# Side-chain replacements in a minibinder for a clostridial sigma factor

The target is an RNA polymerase sigma-70 factor of the ECF subfamily, from Clostridia.

Target sequence: MNMDDREIIELFFGRSEAAVSATEEKYGAYFRYIAGNILGDARDVEECVNDVLATLWRLIPPAAPANFKAYAGRITRNLALKRLEHNSAVKRSGCDLILDELANVLPDSEEDILGTMLLRDTIHKFLSSLPEKKRRIFLRRYWYMSSIADIAADFGMSEGNVRTTLMRLQQDLRKMLAAEGIEVGK

Starting binder sequence: MSEEEIVEKGLKAGEKVLDAYKKGKVSEKAKKIVEKLIKLLKEGSPKEKQIIFFLLILADLVN

Structure prediction before any mutation:
């Protein structure tokens, strides 16, 4: 039943709507897995998957990915993160959840918790002190591991502006860690 | 990322910090923190692994 990825790409290039149904049949569960790990609501996941299919239809052609699954998976992740970003209630809840979970990291033993807790508490303070936009950019980069290009596109910024923003945030974090007596590097 | 990828990448980040320690670029305190985080990364629940991974990435970042 499942079509070869090359055949699916050929259907996209031929502007056959069968490309969309073949992609969903073969990779729909994969897309839902990726989106579900980022989005909490099943409706958001289904809408995200529909956005993935529409995006693939628009981008192919001229995109001709050598690895279709990886390409489509990357689009799924980016669209899920963009949806999370644009949904202010979900976005606020997601940031609060990350900050709450950071505050609750369990130490291995009670005797050795001070260093780990100080690091955790310092990073929590740092993230909490940031303006919302800078916090979101930082988390997109280092929690969600998004590329600079994807962040730039999603936030309406140049790649250089994203890099400069992250560099300044890194410097601020380093200063805050040093002020708390945590010197991770020289 | 899968649980396996989180552990693999977290260990790689931690190893970079420990290598920097051997080169005199990282304090003894930071080394001990990273060693503890690596242990917790291996033993933690999936949520704990994600948080510890984040901490290890940031520890590597600021070196």
């Amino acid at each position: 039943m499942n079509m070869d990825d090359r055949e699916i790409i050929e259907l996209f290039f031929g502007r056959s709507e069968a490309a969309v149904s073949a992609t969903e049949e073969k990779y729909g569960a994969y897309f839902r897995y990726i989106a579900g790990n980022i989005l909490g609501d099943a409706r958001d996941v289904e809408e995200c998957v529909n956005d993935v299919l529409a995006t693939l239809w628009r981008l192919i052609p001229p995109a001709a990915p050598a690895n279709f699954k990886a390409y489509a998976g990357r689009i799924t992740r980016n669209l899920a993160l963009k949806r999370l970003e644009h949904n202010s209630a979900v976005k606020r809840s997601g940031c609060d959840l990350i900050l709450d979970e950071l505050a609750n990291v369990l130490p291995d033993s009670e005797e050795d918790i001070l260093g780990t807790m100080l690091l955790r508490d310092t990073i929590h303070k740092f993230l909490s002190s940031l303006p919302e936009k800078k916090r979101r950019i930082f988390l997109r980069r280092y929690w969600y591991m998004s590329s600079i290009a994807d962040i730039a596109a999603d936030f309406g910024m140049s790649e250089g502006n994203v890099r400069t923003t992250l560099m300044r945030l890194q410097q601020d974090l380093r200063k805050m860690l040093a002020a708390e007596g945590i010197e991770v590097g020289k | 990322m899968s649980e396996e990828e989180i552990v693999e990448k977290g260990l790689k980040a931690g190893e970079k910090v420990l290598d920097a320690y051997k080169k005199g670029k990282v304090s003894e305190k930071a080394k001990k923190i990273v060693e503890k985080l690596i242990k917790l990364l291996k033993e933690g629940s999936p949520k704990e692994k994600q948080i510890i991974f984040f901490l290890l990435i940031l520890a590597d970042l600021v070196n």

All structures and binding outcomes here are computed predictions rather than measurements.

## Round 1: L40R and F54K

Binder L40, in helix 2, touches target P107, while F54, in helix 3, nestles among target L127, F138, L139, Y142 and W143. Is L40R with F54K a good or bad idea for binding?

Result: A bad idea; predicted binding drops sharply, and the starting design remains the current lead. No reliable pose emerges. Burying lysine's charge in a hydrophobic pocket is a plausible cause, though this round cannot separate the replacements.

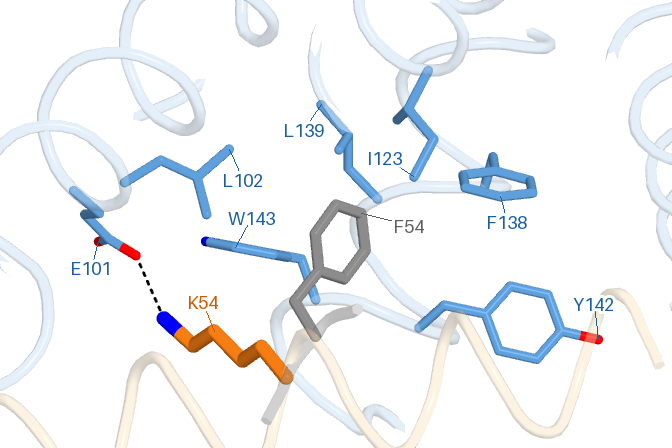
F54K, with the old side chain gray, the new one orange, and target residues including F138, Y142 and W143 blue. Each close-up shows one of several predicted models, with close polar atoms joined by dashes; the discussion ignores those that don't recur across predictions.

## Round 2: L37V

Binder L37, in helix 2, rests against target T116. Would L37V make a stronger or weaker candidate?

Result: Weaker, the prediction suggests, so leucine stays. The variant's placement is uncertain, but valine may fall short of T116, and its beta-branched shape suits helices less well.

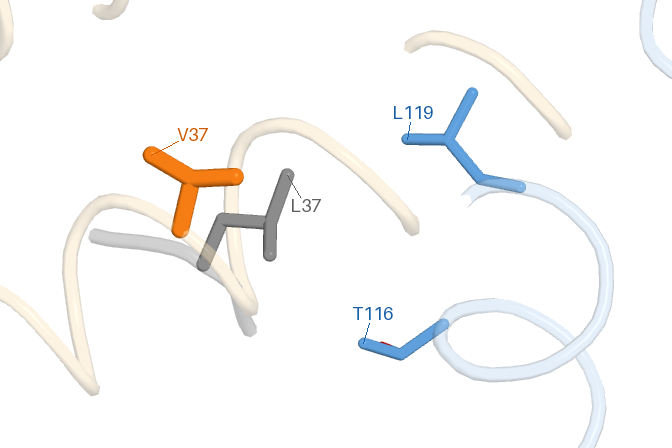
L37V laid onto the earlier pose, beside target T116 and L119.

## Round 3: F54E

Binder F54 occupies the hydrophobic pocket around target L139 and W143. With F54E, is binding tightened or loosened?

Result: Greatly loosened, by the look of the prediction, and F54 stays. The variant finds no convincing position, probably because glutamate loses the ring's packing and is costly to pull out of water.

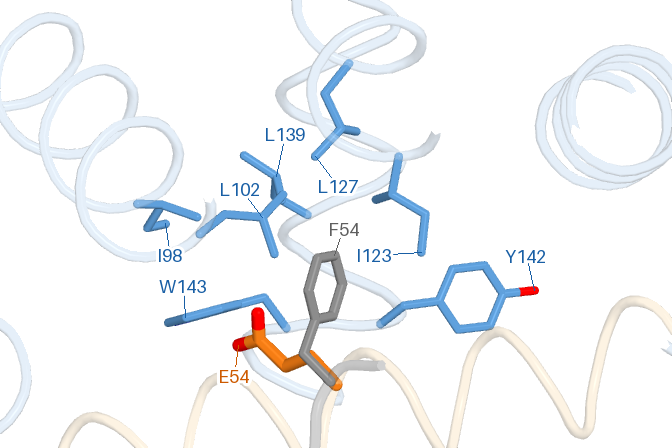
F54E superimposed on the earlier pose, near target L127, L139, Y142 and W143.

## Round 4: K16R and S27N

Binder K16, in helix 1, has no lasting target contact, while loop residue S27 hydrogen-bonds to the backbone of target E183. Does K16R with S27N outperform the current lead?

Result: Yes, it is predicted to bind better, and both replacements carry forward. N27 hydrogen-bonds to the backbone of target G181 and leans on E183. R16 still makes no steady contact, so asparagine's longer polar side chain is the likelier contributor, though it is not tested alone.

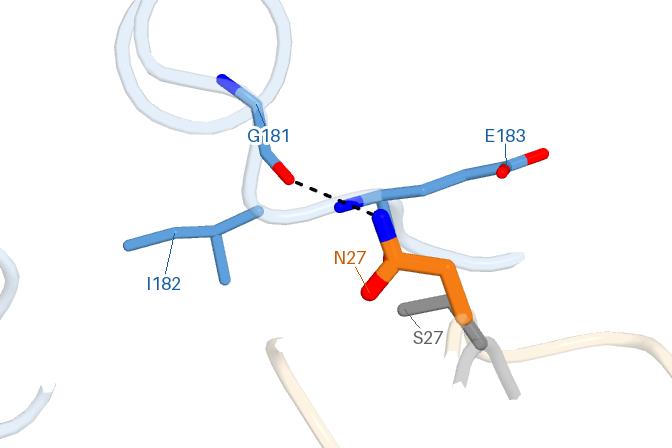
S27N beside target G181, I182 and E183.

## Round 5: I51L and L58R

In binder helix 3, I51 touches target E101, V105 and W143, and L58 meets target I123, F138, Y142 and L173. Is I51L with L58R harmful or helpful?

Result: Very harmful to predicted binding, and neither is kept. There is no dependable pose to inspect. A long, charged arginine seems ill suited to these hydrophobic neighbours, but I51L may also contribute.

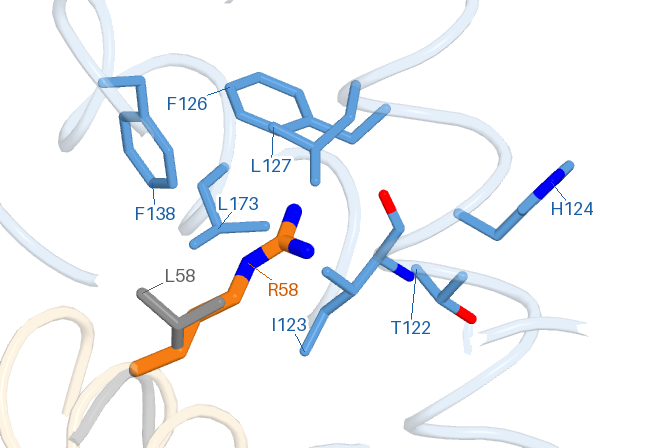
L58R laid onto the earlier pose, among target I123, F138 and L173.

## Round 6: E3Q and F54L

Binder E3, in helix 1, makes no consistent target contact, while F54 lies against target L127, L139, Y142 and W143. Is E3Q with F54L a good or bad idea?

Result: A bad idea; computed affinity falls steeply, and the current lead stands. No clear binding arrangement emerges. Its place in the interface makes F54L the main suspect.

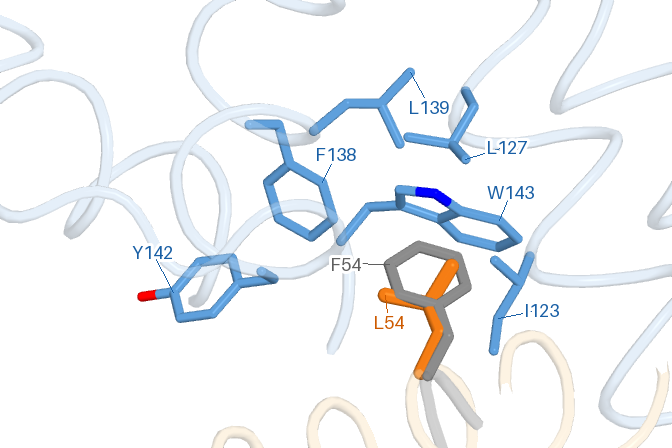
F54L overlaid on the earlier pose, with target L127, L139, Y142 and W143.

## Round 7: F54L

Here only binder F54 changes, exchanging the ring beside target Y142 and W143 for leucine. Would F54L alone be a stronger or weaker candidate?

Result: Much weaker, as modelled, and it is dropped. Again the pose is unresolved, so F54L does the damage even without E3Q. Hydrophobicity alone appears insufficient; the pocket seems to favor phenylalanine's size and flat shape.

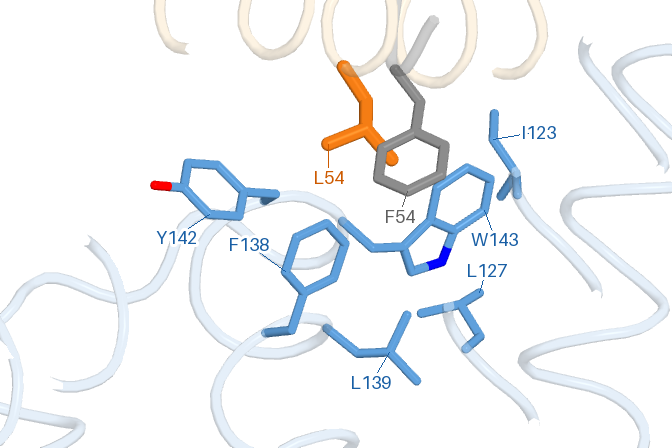
F54L among target I123, F138, Y142 and W143.

## Round 8: V62N

Binder V62, near the end of helix 3, contacts target L173, R174, L177 and V184, and its backbone hydrogen-bonds to R174. With V62N, is binding tightened or loosened?

Result: Loosened a great deal in the prediction, so the current lead is unchanged. No trustworthy pose is found. Asparagine's amide probably gives up water without finding good partners on this largely nonpolar patch.

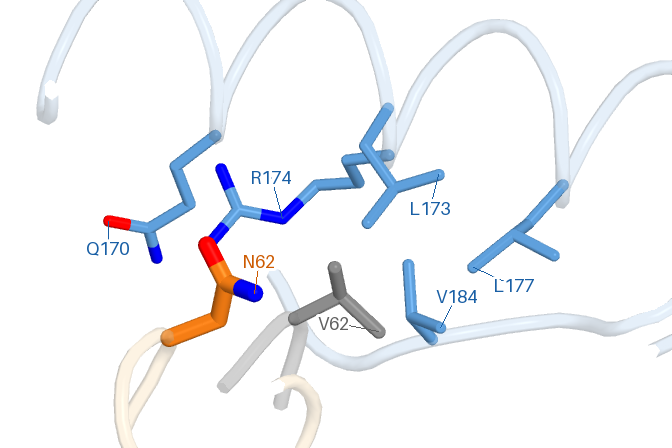
V62N placed on the earlier pose, near target L173, R174, L177 and V184.

## Round 9: L40R and L58V

Binder L40 touches target P107, and L58 sits among target I123, F138, Y142 and L173. Does L40R with L58V outperform the current lead?

Result: Yes, it outperforms in predicted binding and becomes the current lead. R40 hydrogen-bonds to the backbone of target P107, while V58 retains target I123, F138 and L173. Binder F54 also reaches target I123, and binder K25 pairs backbones with target K186.

Neither replacement can be credited alone. Still, position 58 evidently tolerates a smaller hydrophobic residue, and the acceptance of R40 points to F54K as the problem in round 1.

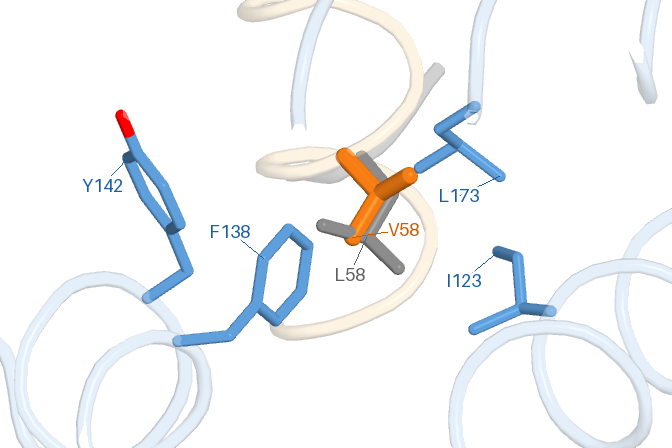
L58V with target I123, F138, Y142 and L173.

## Round 10: L61A

Binder L61, in helix 3, presses against target F138, Y142 and Q170, with a backbone hydrogen bond to Q170. Is L61A harmful or helpful?

Result: Very helpful to computed binding, and it carries forward. A61 touches only target Y142, but binder V62 gains target Q170, and binder N63 hydrogen-bonds to the backbone of target G185. Some packing is lost, including binder L55 against target L119. The contacts alone do not explain so large a gain; perhaps the small methyl group lets the helix settle more comfortably.

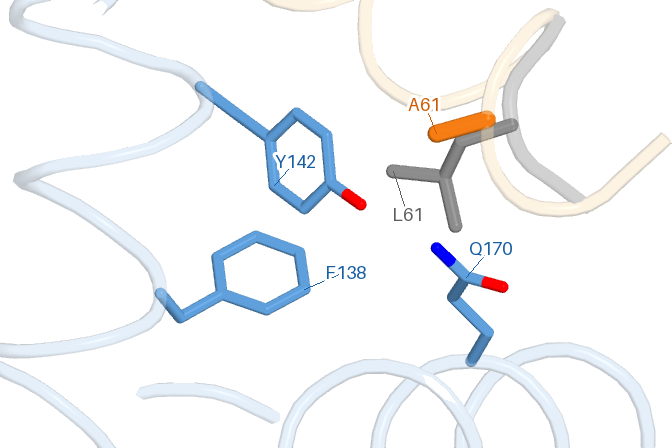
L61A beside target F138, Y142 and Q170.

## Round 11: E48V and A61L

In binder helix 3, E48 only grazes target L106, and A61 touches target Y142. Is E48V with A61L a good or bad idea?

Result: A bad idea; expected affinity drops heavily, and both are discarded. V48 has no stable target contact, while L61 regains target F138 and Q170, and binder V62 loses Q170. This fits the idea that bulk at 61 hinders seating, although E48V may share the blame.

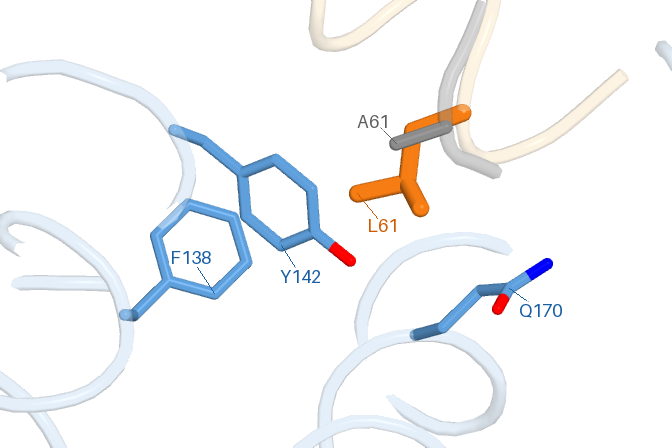
A61L beside target F138, Y142 and Q170.

## Round 12: L55A

Binder L55, midway along helix 3, lies against target R120. Would L55A be a stronger or weaker candidate?

Result: Far weaker, according to the prediction, so L55 stays. A55 merely brushes target L102 and I123, and the binder shifts. Its M1 and I6 meet target M145, its K9 nears the like-charged target R141, and its loop loses contacts with target V184, G185 and K186. Leucine's bulk probably helps hold the binder in register.

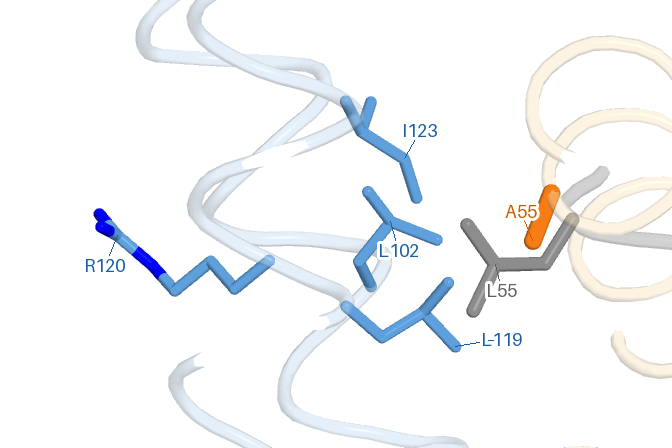
L55A among target L102, L119, R120 and I123.

## Round 13: I51V and V62L

Binder I51 contacts target E101, L102, V105 and W143, while V62 meets target Q170, L173 and V184. With I51V and V62L, is binding tightened or loosened?

Result: Tightened, by the look of the model, making this the current lead. V51 touches target L102, V105 and L106, L62 keeps valine's partners and the backbone hydrogen bond to target R174, and binder V58 gains target Y142. Hydrogen bonds from binder K25 to target K186 and from N63 to target G185 disappear. Better hydrophobic fit may outweigh those losses, but each replacement's share is unknown.

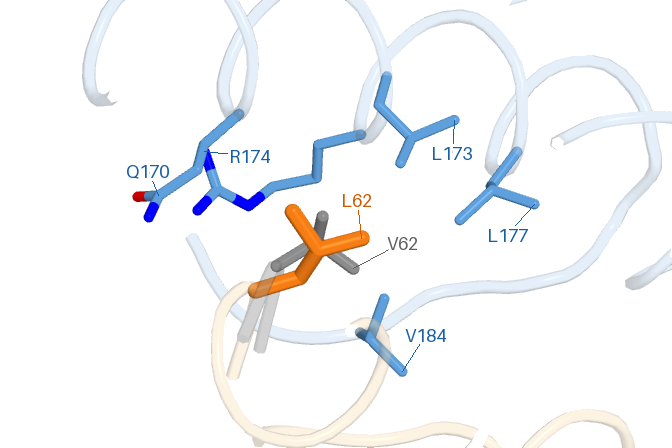
V62L with target Q170, L173, R174 and V184.

## Round 14: V51I and A61L

Binder V51 rests on target L102, V105 and L106, and A61 on target Y142. Does V51I with A61L outperform the current lead?

Result: No, its predicted binding is far poorer, and neither is kept. I51 returns to target E101 and W143, L61 reaches target Q170, and binder V58 loses target Y142. Given rounds 10 and 11, crowding at 61 is a likely cause, though V51I is not cleared.

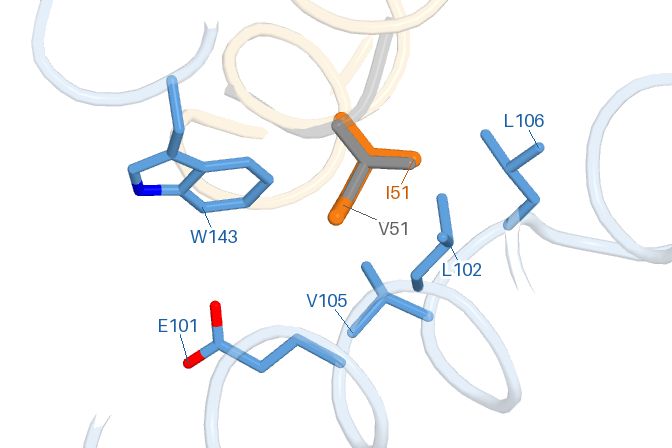
V51I near target E101, L102, V105, L106 and W143.

## Round 15: Q50W and F54W

Binder Q50, in helix 3, lies on target W143 and hydrogen-bonds to its backbone. Binder F54 contacts target L102, I123, L127, F138, L139, Y142 and W143. Is Q50W with F54W harmful or helpful?

Result: Severely harmful to modelled binding, so the current lead holds. W50 still touches target W143 but lacks the hydrogen bond. W54 hydrogen-bonds to the backbone of target Y142, yet packs against only I123 and W143. Tryptophan may be too large for the pocket, though the two effects are not separated.

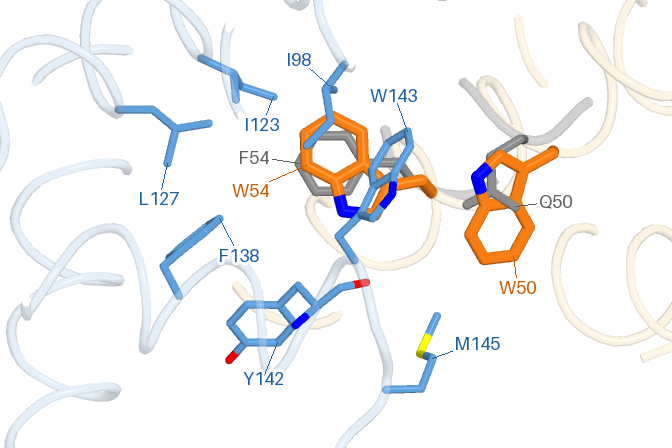
F54W and Q50W with target I123, F138, Y142 and W143.

## The final design and what the target wants

The best design comes from round 13 and is predicted to bind far better than the start. It carries K16R, S27N, L40R, I51V, L58V, L61A and V62L.

Final binder sequence: MSEEEIVEKGLKAGERVLDAYKKGKVNEKAKKIVEKLIKRLKEGSPKEKQVIFFLLIVADALN

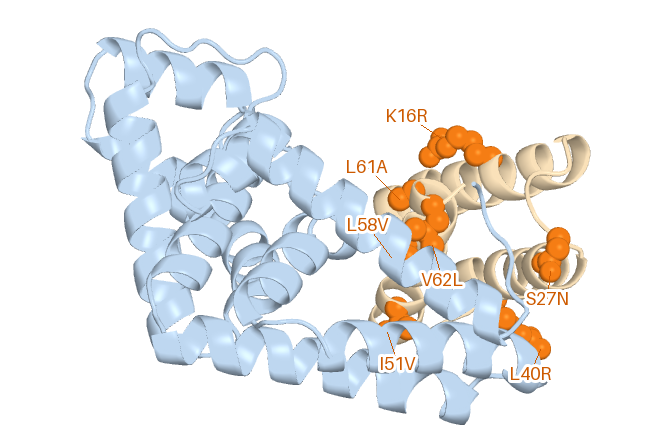
The final complex, with the target pale blue, the binder pale orange, and side chains that differ from the start as orange spheres.

The predictions favor a carefully sized hydrophobic face on binder helix 3. Phenylalanine at 54 fills the pocket around target F138, Y142 and W143, leucine at 55 appears to steady the pose, and alanine suits 61. Valines at 51 and 58 and leucine at 62 complete the face, though each arrives alongside another replacement.

Around that core, the favored design keeps L37 against target T116 and uses the amides of N27 and Q50 to hydrogen-bond with the target's backbone. The predictions argue against charge or leucine at binder position 54, asparagine at 62, shorter side chains at 37 and 55, and bulk at 61. Paired replacements also cast doubt on arginine at 58 and tryptophan at 50 or 54.